# Nanobody design against a bacterial DUF2922 domain-containing protein

Target, the DUF2922 domain-containing protein: MEKTLELIFTKSDGAKKTLSIADPREGLTLADAKTAADKIIAANVLTSGGLELTEFTEARIKTVTIDVLA

Starting nanobody (both chains numbered sequentially): QVQLVESGGGSVQAGGSLRLSCVASGDTSSISVMGWFRQAPGKEREGVAALITSDGTTYYADSVKGRFTVSLDNAKNTVYLQMNSLKPEDTALYYCAAINIKFGGSRRLRIDPYWGQGTQVTVSA

The two are predicted to dock like this:
């Protein structure tokens, strides 16, 4: 099982951009996701020349499970 | 809605210091990140410093690290940018930004950025 925090932004032209962080820690909560989002957004302020992304749409946890068939 | 008002800009000679202030008002309880940006004539707007309001963690652009300090007065919802050892290349319109991060229902977070009007900083040689 693999969990990913996704931050989904809407640009001024309506396009979406997704920033992803993998977090292998068990028990990831929405509060943990918010803490991670704070850090990503603060760092993004500095790396993207500001929020070139004009609107933030959502943050979510995506869970992927891979069942290997024999 | 969040309103941001910057102050403290002005003219100073190289090597001097200025302190910018940004007062947040309105729905400030969900502000998670506050930061400073700048835009010089003919250049793109760039991030200068950011602060996470919950734990005080700070981030700085490489061009200002060691010279600028961002801080928060939580009692007044005011973020400061202390600018020391100013250089002519620091001349720009400085903006405050605030980013609300709150629950938008159904395991989603809503992220809303807000901007101030800007305050001019001019550093002469």
């Amino acid at each position: 099982m693999e969990k990913t925090l996704e931050l989904i932004f809407t640009k001024s032209d309506g396009a979406k951009k997704t920033l992803s962080i993998a977090d292998p820690r068990e028990g990831l909560t929405l509060a943990d996701a918010k803490t991670a989002a704070d850090k990503i957004i603060a760092a993004n302020v500095l790396t993207s020349g500001g929020l070139e992304l004009t609107e933030f749409t959502e943050a979510r946890i995506k869970t992927v499970t891979i069942d290997v068939l024999a | 809605q969040v309103q941001l008002v910057e102050s403290g800009g002005g003219s100073v000679q190289a090597g001097g210091s200025l302190r910018l202030s940004c007062v947040a008002s309105g729905d400030t309880s969900s502000i998670s990140v506050m930061g400073w940006f700048r835009q010089a004539p003919g250049k793109e707007r760039e991030g200068v410093a950011a602060l996470i309001t919950s734990d005080g963690t700070t981030y700085y652009a490489d061009s200002v690290k060691g010279r600028f300090t961002v801080s928060l007065d939580n009692a007044k919802n005011t973020v400061y940018l202390q600018m020391n050892s100013l250089k002519p290349e620091d001349t720009a319109l400085y903006y405050c930004a605030a980013i609300n991060i709150k629950f938008g229902g159904s395991r989603r977070l809503r992220i809303d950025p807000y901007w101030g009007q800007g305050t001019q900083v001019t550093v002469s040689a």

All structures and binding changes here come from computer assessment of predicted interfaces, not from measurement.

## CDR3 and the target's nonpolar surface

Trial 1 made I99F/L109F in CDR3. The starting nanobody had no reliable docked position, so neither old residue had contacts to assign. The variant improved predicted binding and became the incumbent. F99 lay against target V45 and L51, while F109 met target L30, K34 and F56 and formed a backbone hydrogen bond with F56. The larger rings probably covered these nonpolar surfaces better, though neither swap was tested alone.

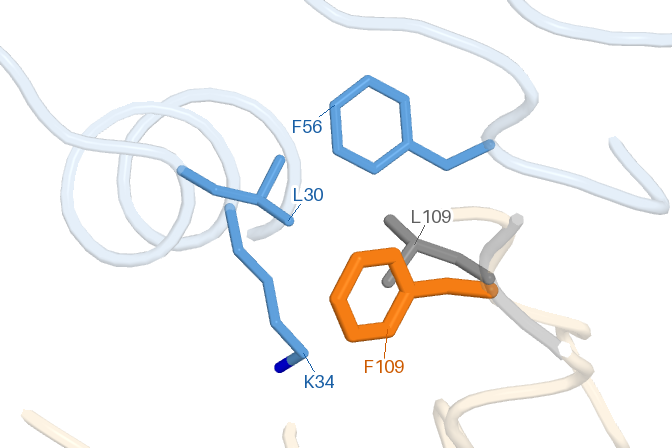
L109F beside target L30, K34 and F56, with the old binder overlaid on the new pose (old side chain gray, new one orange, target blue). These views use one predicted model apiece and draw its polar contacts as dashes; a bond that most other predictions lack is treated as absent in the text.

Trial 2 tried A50L/F99L/R110D/I111L. A50 had grazed target A42 and L46, R110 had grazed T54 and E55, and F99 had covered V45 and L51. I111 had nestled among target I41, L51, L53, T54 and E55, with a backbone hydrogen bond to T54. Grafting these swaps onto the incumbent loosened its predicted grip. No dependable complex emerged, perhaps because leucine fitted poorly at 99 or 111, or because D110 repelled target E55.

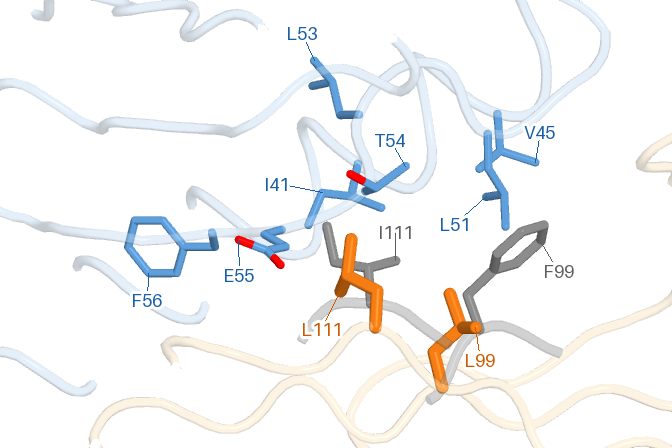
I111L and F99L near target I41, V45, L51 and L53.

## The helix around target K34 and D38

Trial 3 was S32D/S54R/I101V. S32 in CDR1 had hydrogen-bonded to target K34, S54 in CDR2 had no lasting partner, and I101 in CDR3 had leaned on target K34 and I41. The swaps yielded a looser binder in the model. Its placement was uncertain, leaving no contacts to explain why.

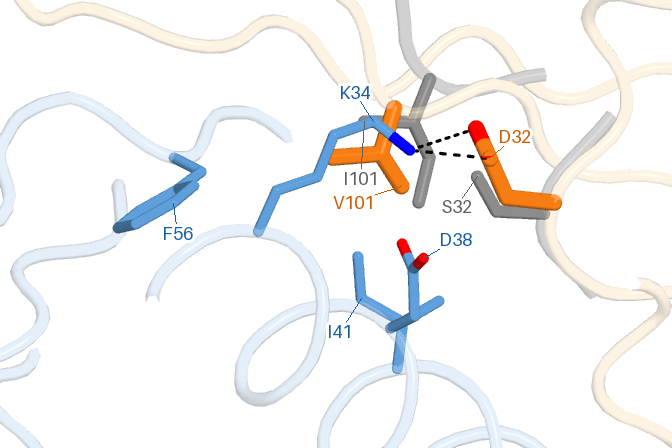
I101V and S32D near target K34, D38 and I41.

Trial 4 tested only S32D/S54R, replacing the serine bonded to target K34 and the unengaged one. Predicted binding fell relative to the incumbent. Docking again failed to settle, so the previous loss had not required I101V.

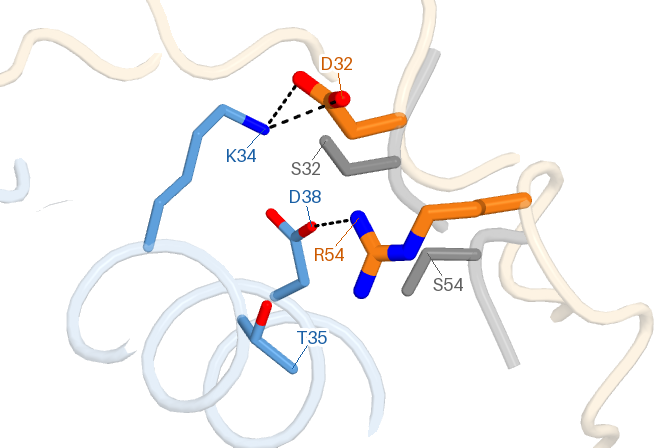
S32D and S54R near target K34, T35 and D38.

Trial 5 combined S32H/I52Y/F99W/R107T. Besides S32's hydrogen bond and F99's nonpolar contacts, this affected I52, which had rested on target D38, K39 and A42, and R107, which had brushed L30, F56 and T57. The set weakened the incumbent's modelled hold and left no credible pose. Three larger rings may have crowded the interface.

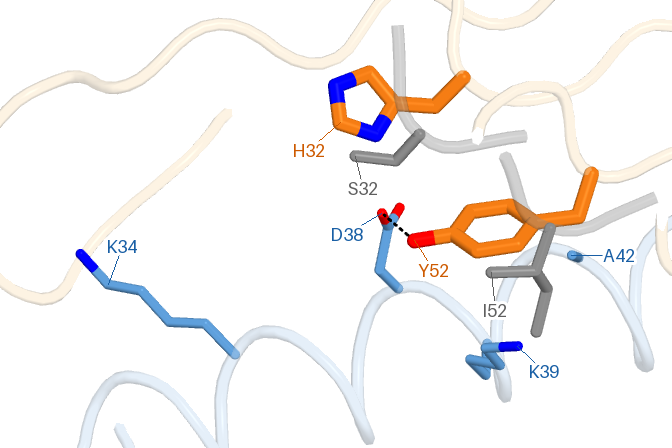
I52Y and S32H near target K34, D38, K39 and A42.

Trial 6 introduced V33T/F99I/I111V/P113F. V33 had touched target A42, and F99, I111 and P113 had all met target L51. The result was a looser predicted binder with no settled orientation. Shrinking both F99 and I111 plausibly left the patch around L51 underfilled.

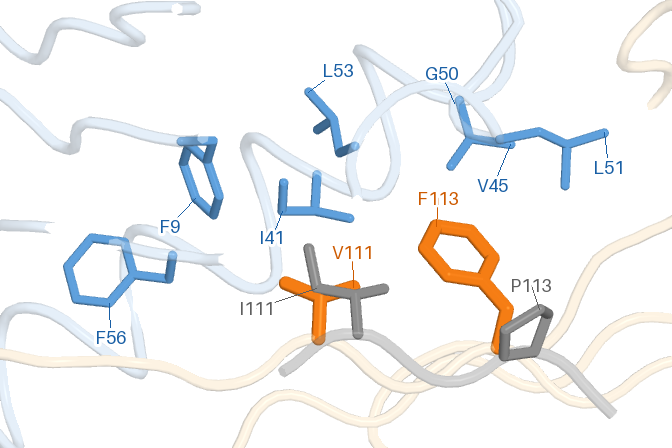
I111V and P113F near target I41, V45, L51 and L53.

Trial 7 paired S54R/I101V, changing the free serine and the isoleucine against target K34 and I41. The pair reduced computed binding. With no trustworthy complex, the cause stayed unclear, and trial 1's design remained the incumbent.

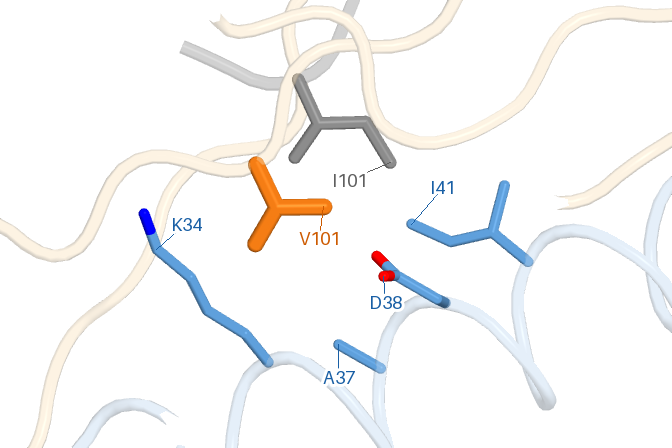
I101V near target K34, D38 and I41.

Trial 8 made S32D/F103P/P113D. S32 had bonded to target K34, F103 had no regular partner, and P113 had lain against target L51. These swaps tightened the predicted grip, giving a new incumbent. D32 formed a salt bridge with target K34, although it also sat near the like-charged D38. P103 stayed unengaged, D113 still met L51, and the contact with D38 passed from binder I52 to I101. The bridge may have helped, but S32D had also appeared in two weaker variants, so its companions probably mattered.

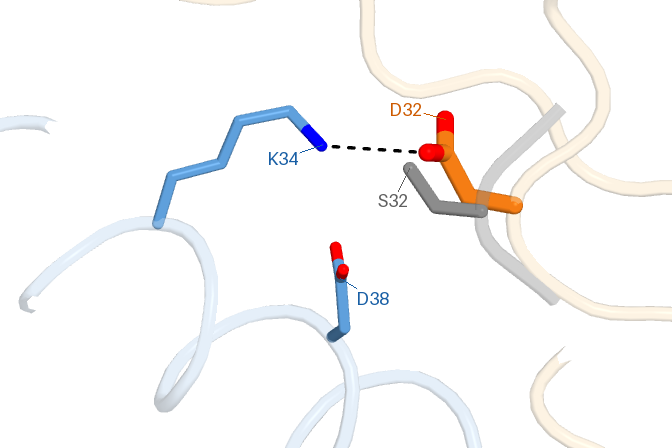
S32D beside target K34 and D38.

## The target's strand edge and the neighbouring helix

Trial 9 rewrote part of CDR3 with R108Y/F109Y/R110Y/I111T. R108 had rested on target T57 and R110 had skimmed T54 and E55, while F109 and I111 had supplied nonpolar contacts and backbone bonds to the strand. The variant was predicted to bind far more loosely. Y108 and Y109 kept their predecessors' contacts and Y110 lay against target E55, but T111 lost I41, L53 and E55, and R107 left L30. Both backbone bonds survived, suggesting that they could not make up for a smaller, more polar side chain at 111.

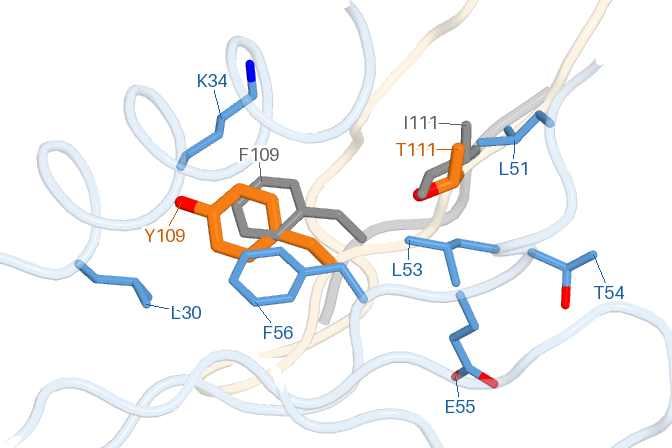
I111T and F109Y among target L30, L51, L53, T54 and F56.

Trial 10 applied S54R/I101V/K102P/G104A. Of the old residues, only I101 had steady contacts, with target K34, D38 and I41. Predicted binding improved greatly, and this became the incumbent. R54 made a salt bridge with target D38, despite lying near the positive K34. V101 kept K34 and I41, A104 grazed target E55, and P102 had no partner.

Binder D32 and R54 now complemented the target's K34 and D38, while proline and alanine may have stiffened CDR3. Since S54R/I101V had done worse in trial 7, any benefit from that pair apparently depended on the surrounding swaps.

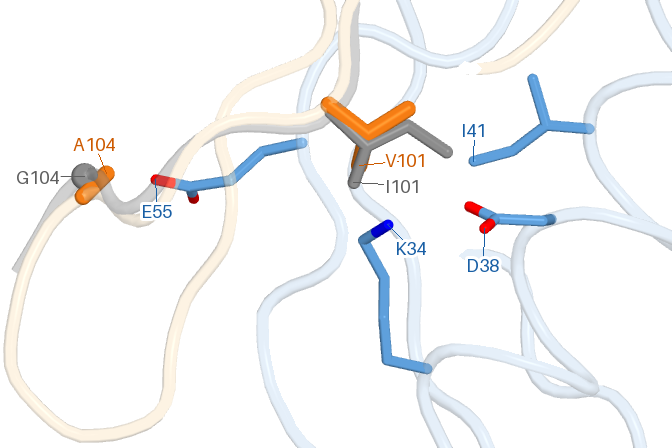
I101V and G104A near target K34, D38, I41 and E55.

Trial 11 was D32G/S106Y/R108Y/F109L. In this incumbent, D32 had bridged to target K34, R108 had bridged to E55 and touched T57, S106 had brushed L30, and F109 had covered L30, K34 and F56. The swaps sharply loosened the modelled grip. Both bridges vanished, Y106 found no partner, Y108 merely lay against E55, and L109 retained only its backbone bond. Losing charge pairing and nonpolar contact together was the likely cost.

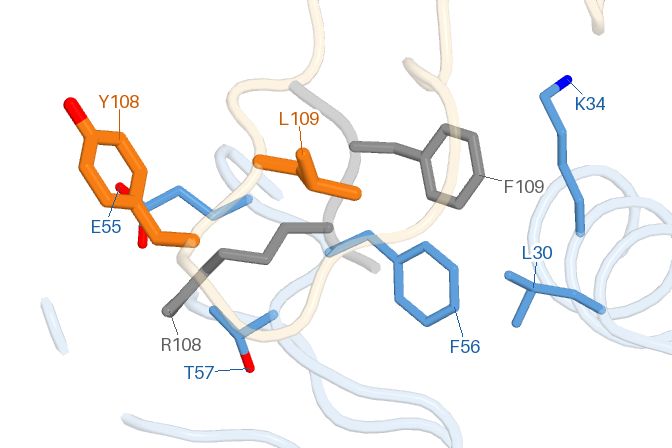
F109L and R108Y near target L30, K34, E55, F56 and T57.

## Charged contacts and the CDR2 side

Trial 12 tried D32S/I52S/R108K/R110L. D32 and R108 had formed salt bridges, I52 had sat on target K39 and A42, and R110 had lightly touched T54 and E55. This gave a much looser predicted binder that could not be placed reliably. Removing D32's charge and I52's nonpolar bulk could both have contributed.

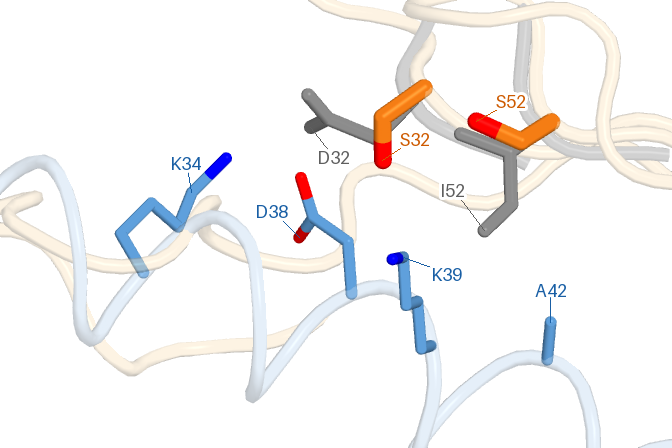
I52S and D32S near target K34, D38, K39 and A42, with the variant overlaid on the incumbent's pose.

Trial 13 made R54K/I111W, replacing the arginine paired with target D38 and the isoleucine tucked among I41, L51 and L53. Computed binding dropped steeply, and no convincing complex formed. Tryptophan may have been too large, and lysine, though still positive, lacks arginine's reach and forked hydrogen bonding.

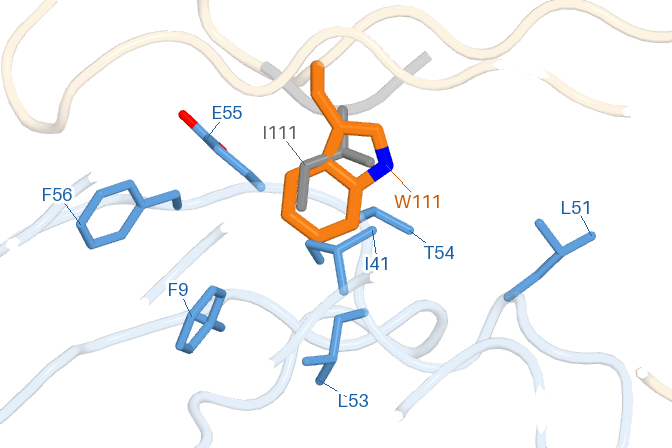
I111W among target F9, I41, L51, L53 and F56.

Trial 14 combined D32G/V33T/D55N/S106D. D32 had paired with target K34, V33 had met A42, D55 had no steady partner, and S106 had skimmed L30. The set greatly weakened the predicted hold. G32 lost contact, T33 stayed on A42, N55 remained free, and D106 made a hydrogen bond to K34 involving backbone. As in trial 11, the K34 salt bridge and the backbone bond between binder G47 and target L46 both disappeared, so either loss might have mattered.

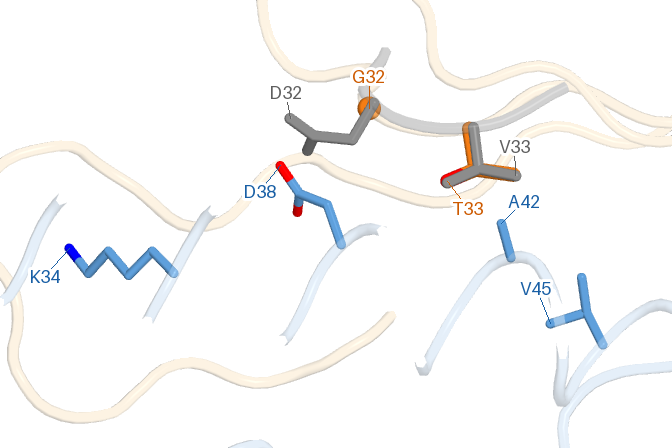
V33T and D32G near target K34, D38 and A42.

Trial 15 introduced D32E/I52L/Y59F/F99I. D32 had engaged target K34, I52 and Y59 had shared A42, and F99 had covered V45 and L51. The outcome was a far looser binder by prediction, without a dependable pose. The first three swaps were chemically mild, which cast suspicion on losing F99's ring without establishing it as the cause.

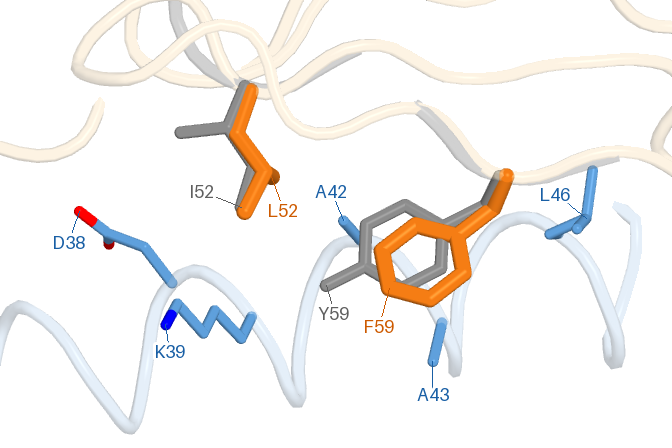
Y59F and I52L near target K39, A42 and L46, with the variant overlaid on the incumbent's pose.

Trial 16 tested R54Y/F99N, changing the partner of target D38 and the ring over V45 and L51. Predicted binding fell heavily, and docking was inconclusive. Tyrosine cannot form the salt bridge, and polar asparagine probably suited the greasy patch poorly.

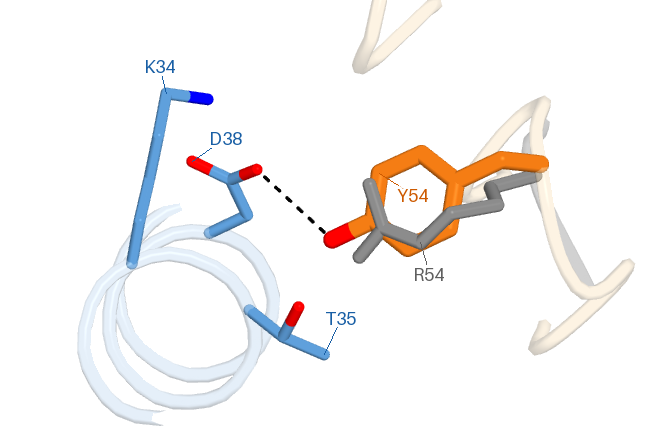
R54Y near target K34, T35 and D38.

## The helix and strand together

Trial 17 made Y59R/V101I/F109Y. Y59 had touched target A42, V101 had met K34 and I41, and F109 had covered L30, K34 and F56. The swaps left the predicted grip essentially unchanged, and the incumbent stayed. R59 shifted to target A43, while I101 contacted D38, I41 and F56 and made a hydrogen bond to K34 involving backbone. Y109 moved against E55 and T57 but kept its backbone bond to F56. Gains and losses may have cancelled.

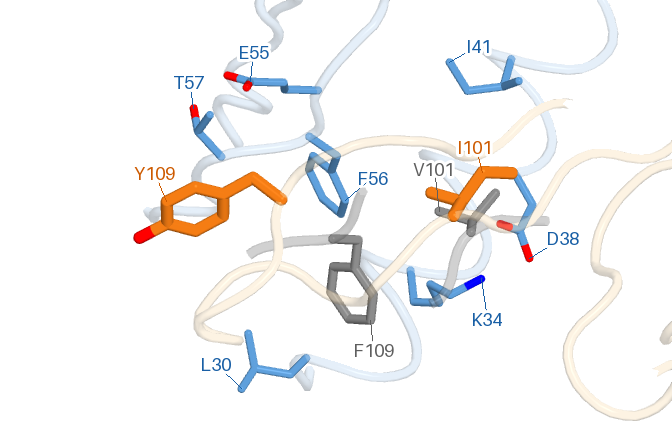
F109Y and V101I near target L30, K34, I41, E55 and F56.

## What the target wants from a binder

The best design was trial 10's, carrying I99F/L109F, S32D/F103P/P113D and S54R/I101V/K102P/G104A. Its predicted binding far exceeded that of the start, and its modelled interface was well defined.

Final nanobody: QVQLVESGGGSVQAGGSLRLSCVASGDTSSIDVMGWFRQAPGKEREGVAALITRDGTTYYADSVKGRFTVSLDNAKNTVYLQMNSLKPEDTALYYCAAFNVPPAGSRRFRIDDYWGQGTQVTVSA

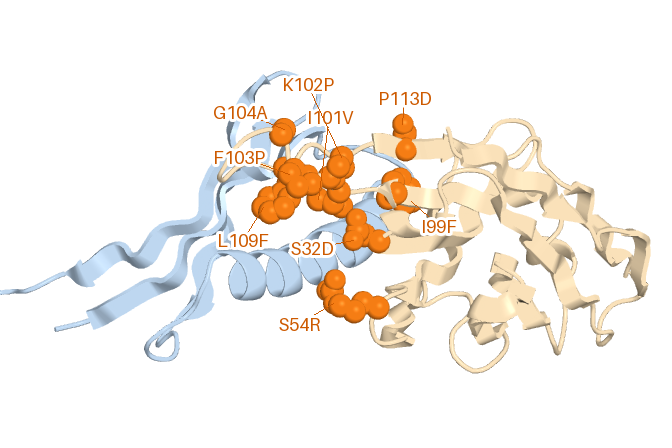
The final complex, with the target pale blue, the binder pale orange and side chains differing from the start as orange spheres.

The predictions favor a nonpolar core, with binder F99 over target V45 and L51 and binder I111 among I41, L51 and L53. They also favor backbone bonds from binder 109 and 111 to target F56 and T54. Position 109 appeared to suit an aromatic ring, and 101 accepted valine or isoleucine. Binder V33, I52 and Y59 covered target A42, while framework F37, R45, G47 and W115 met the target stretch from V45 to G50.

Around that core, the predictions favor complementary charges: binder D32 with target K34, R54 with D38, and R108 with E55. The first two appeared in improved designs only alongside other CDR3 swaps.

The changes to avoid are replacing F99 or I111 and giving up those salt bridges, since every such variant was predicted to bind less well. Because all swaps came in groups, these preferences remain inferences.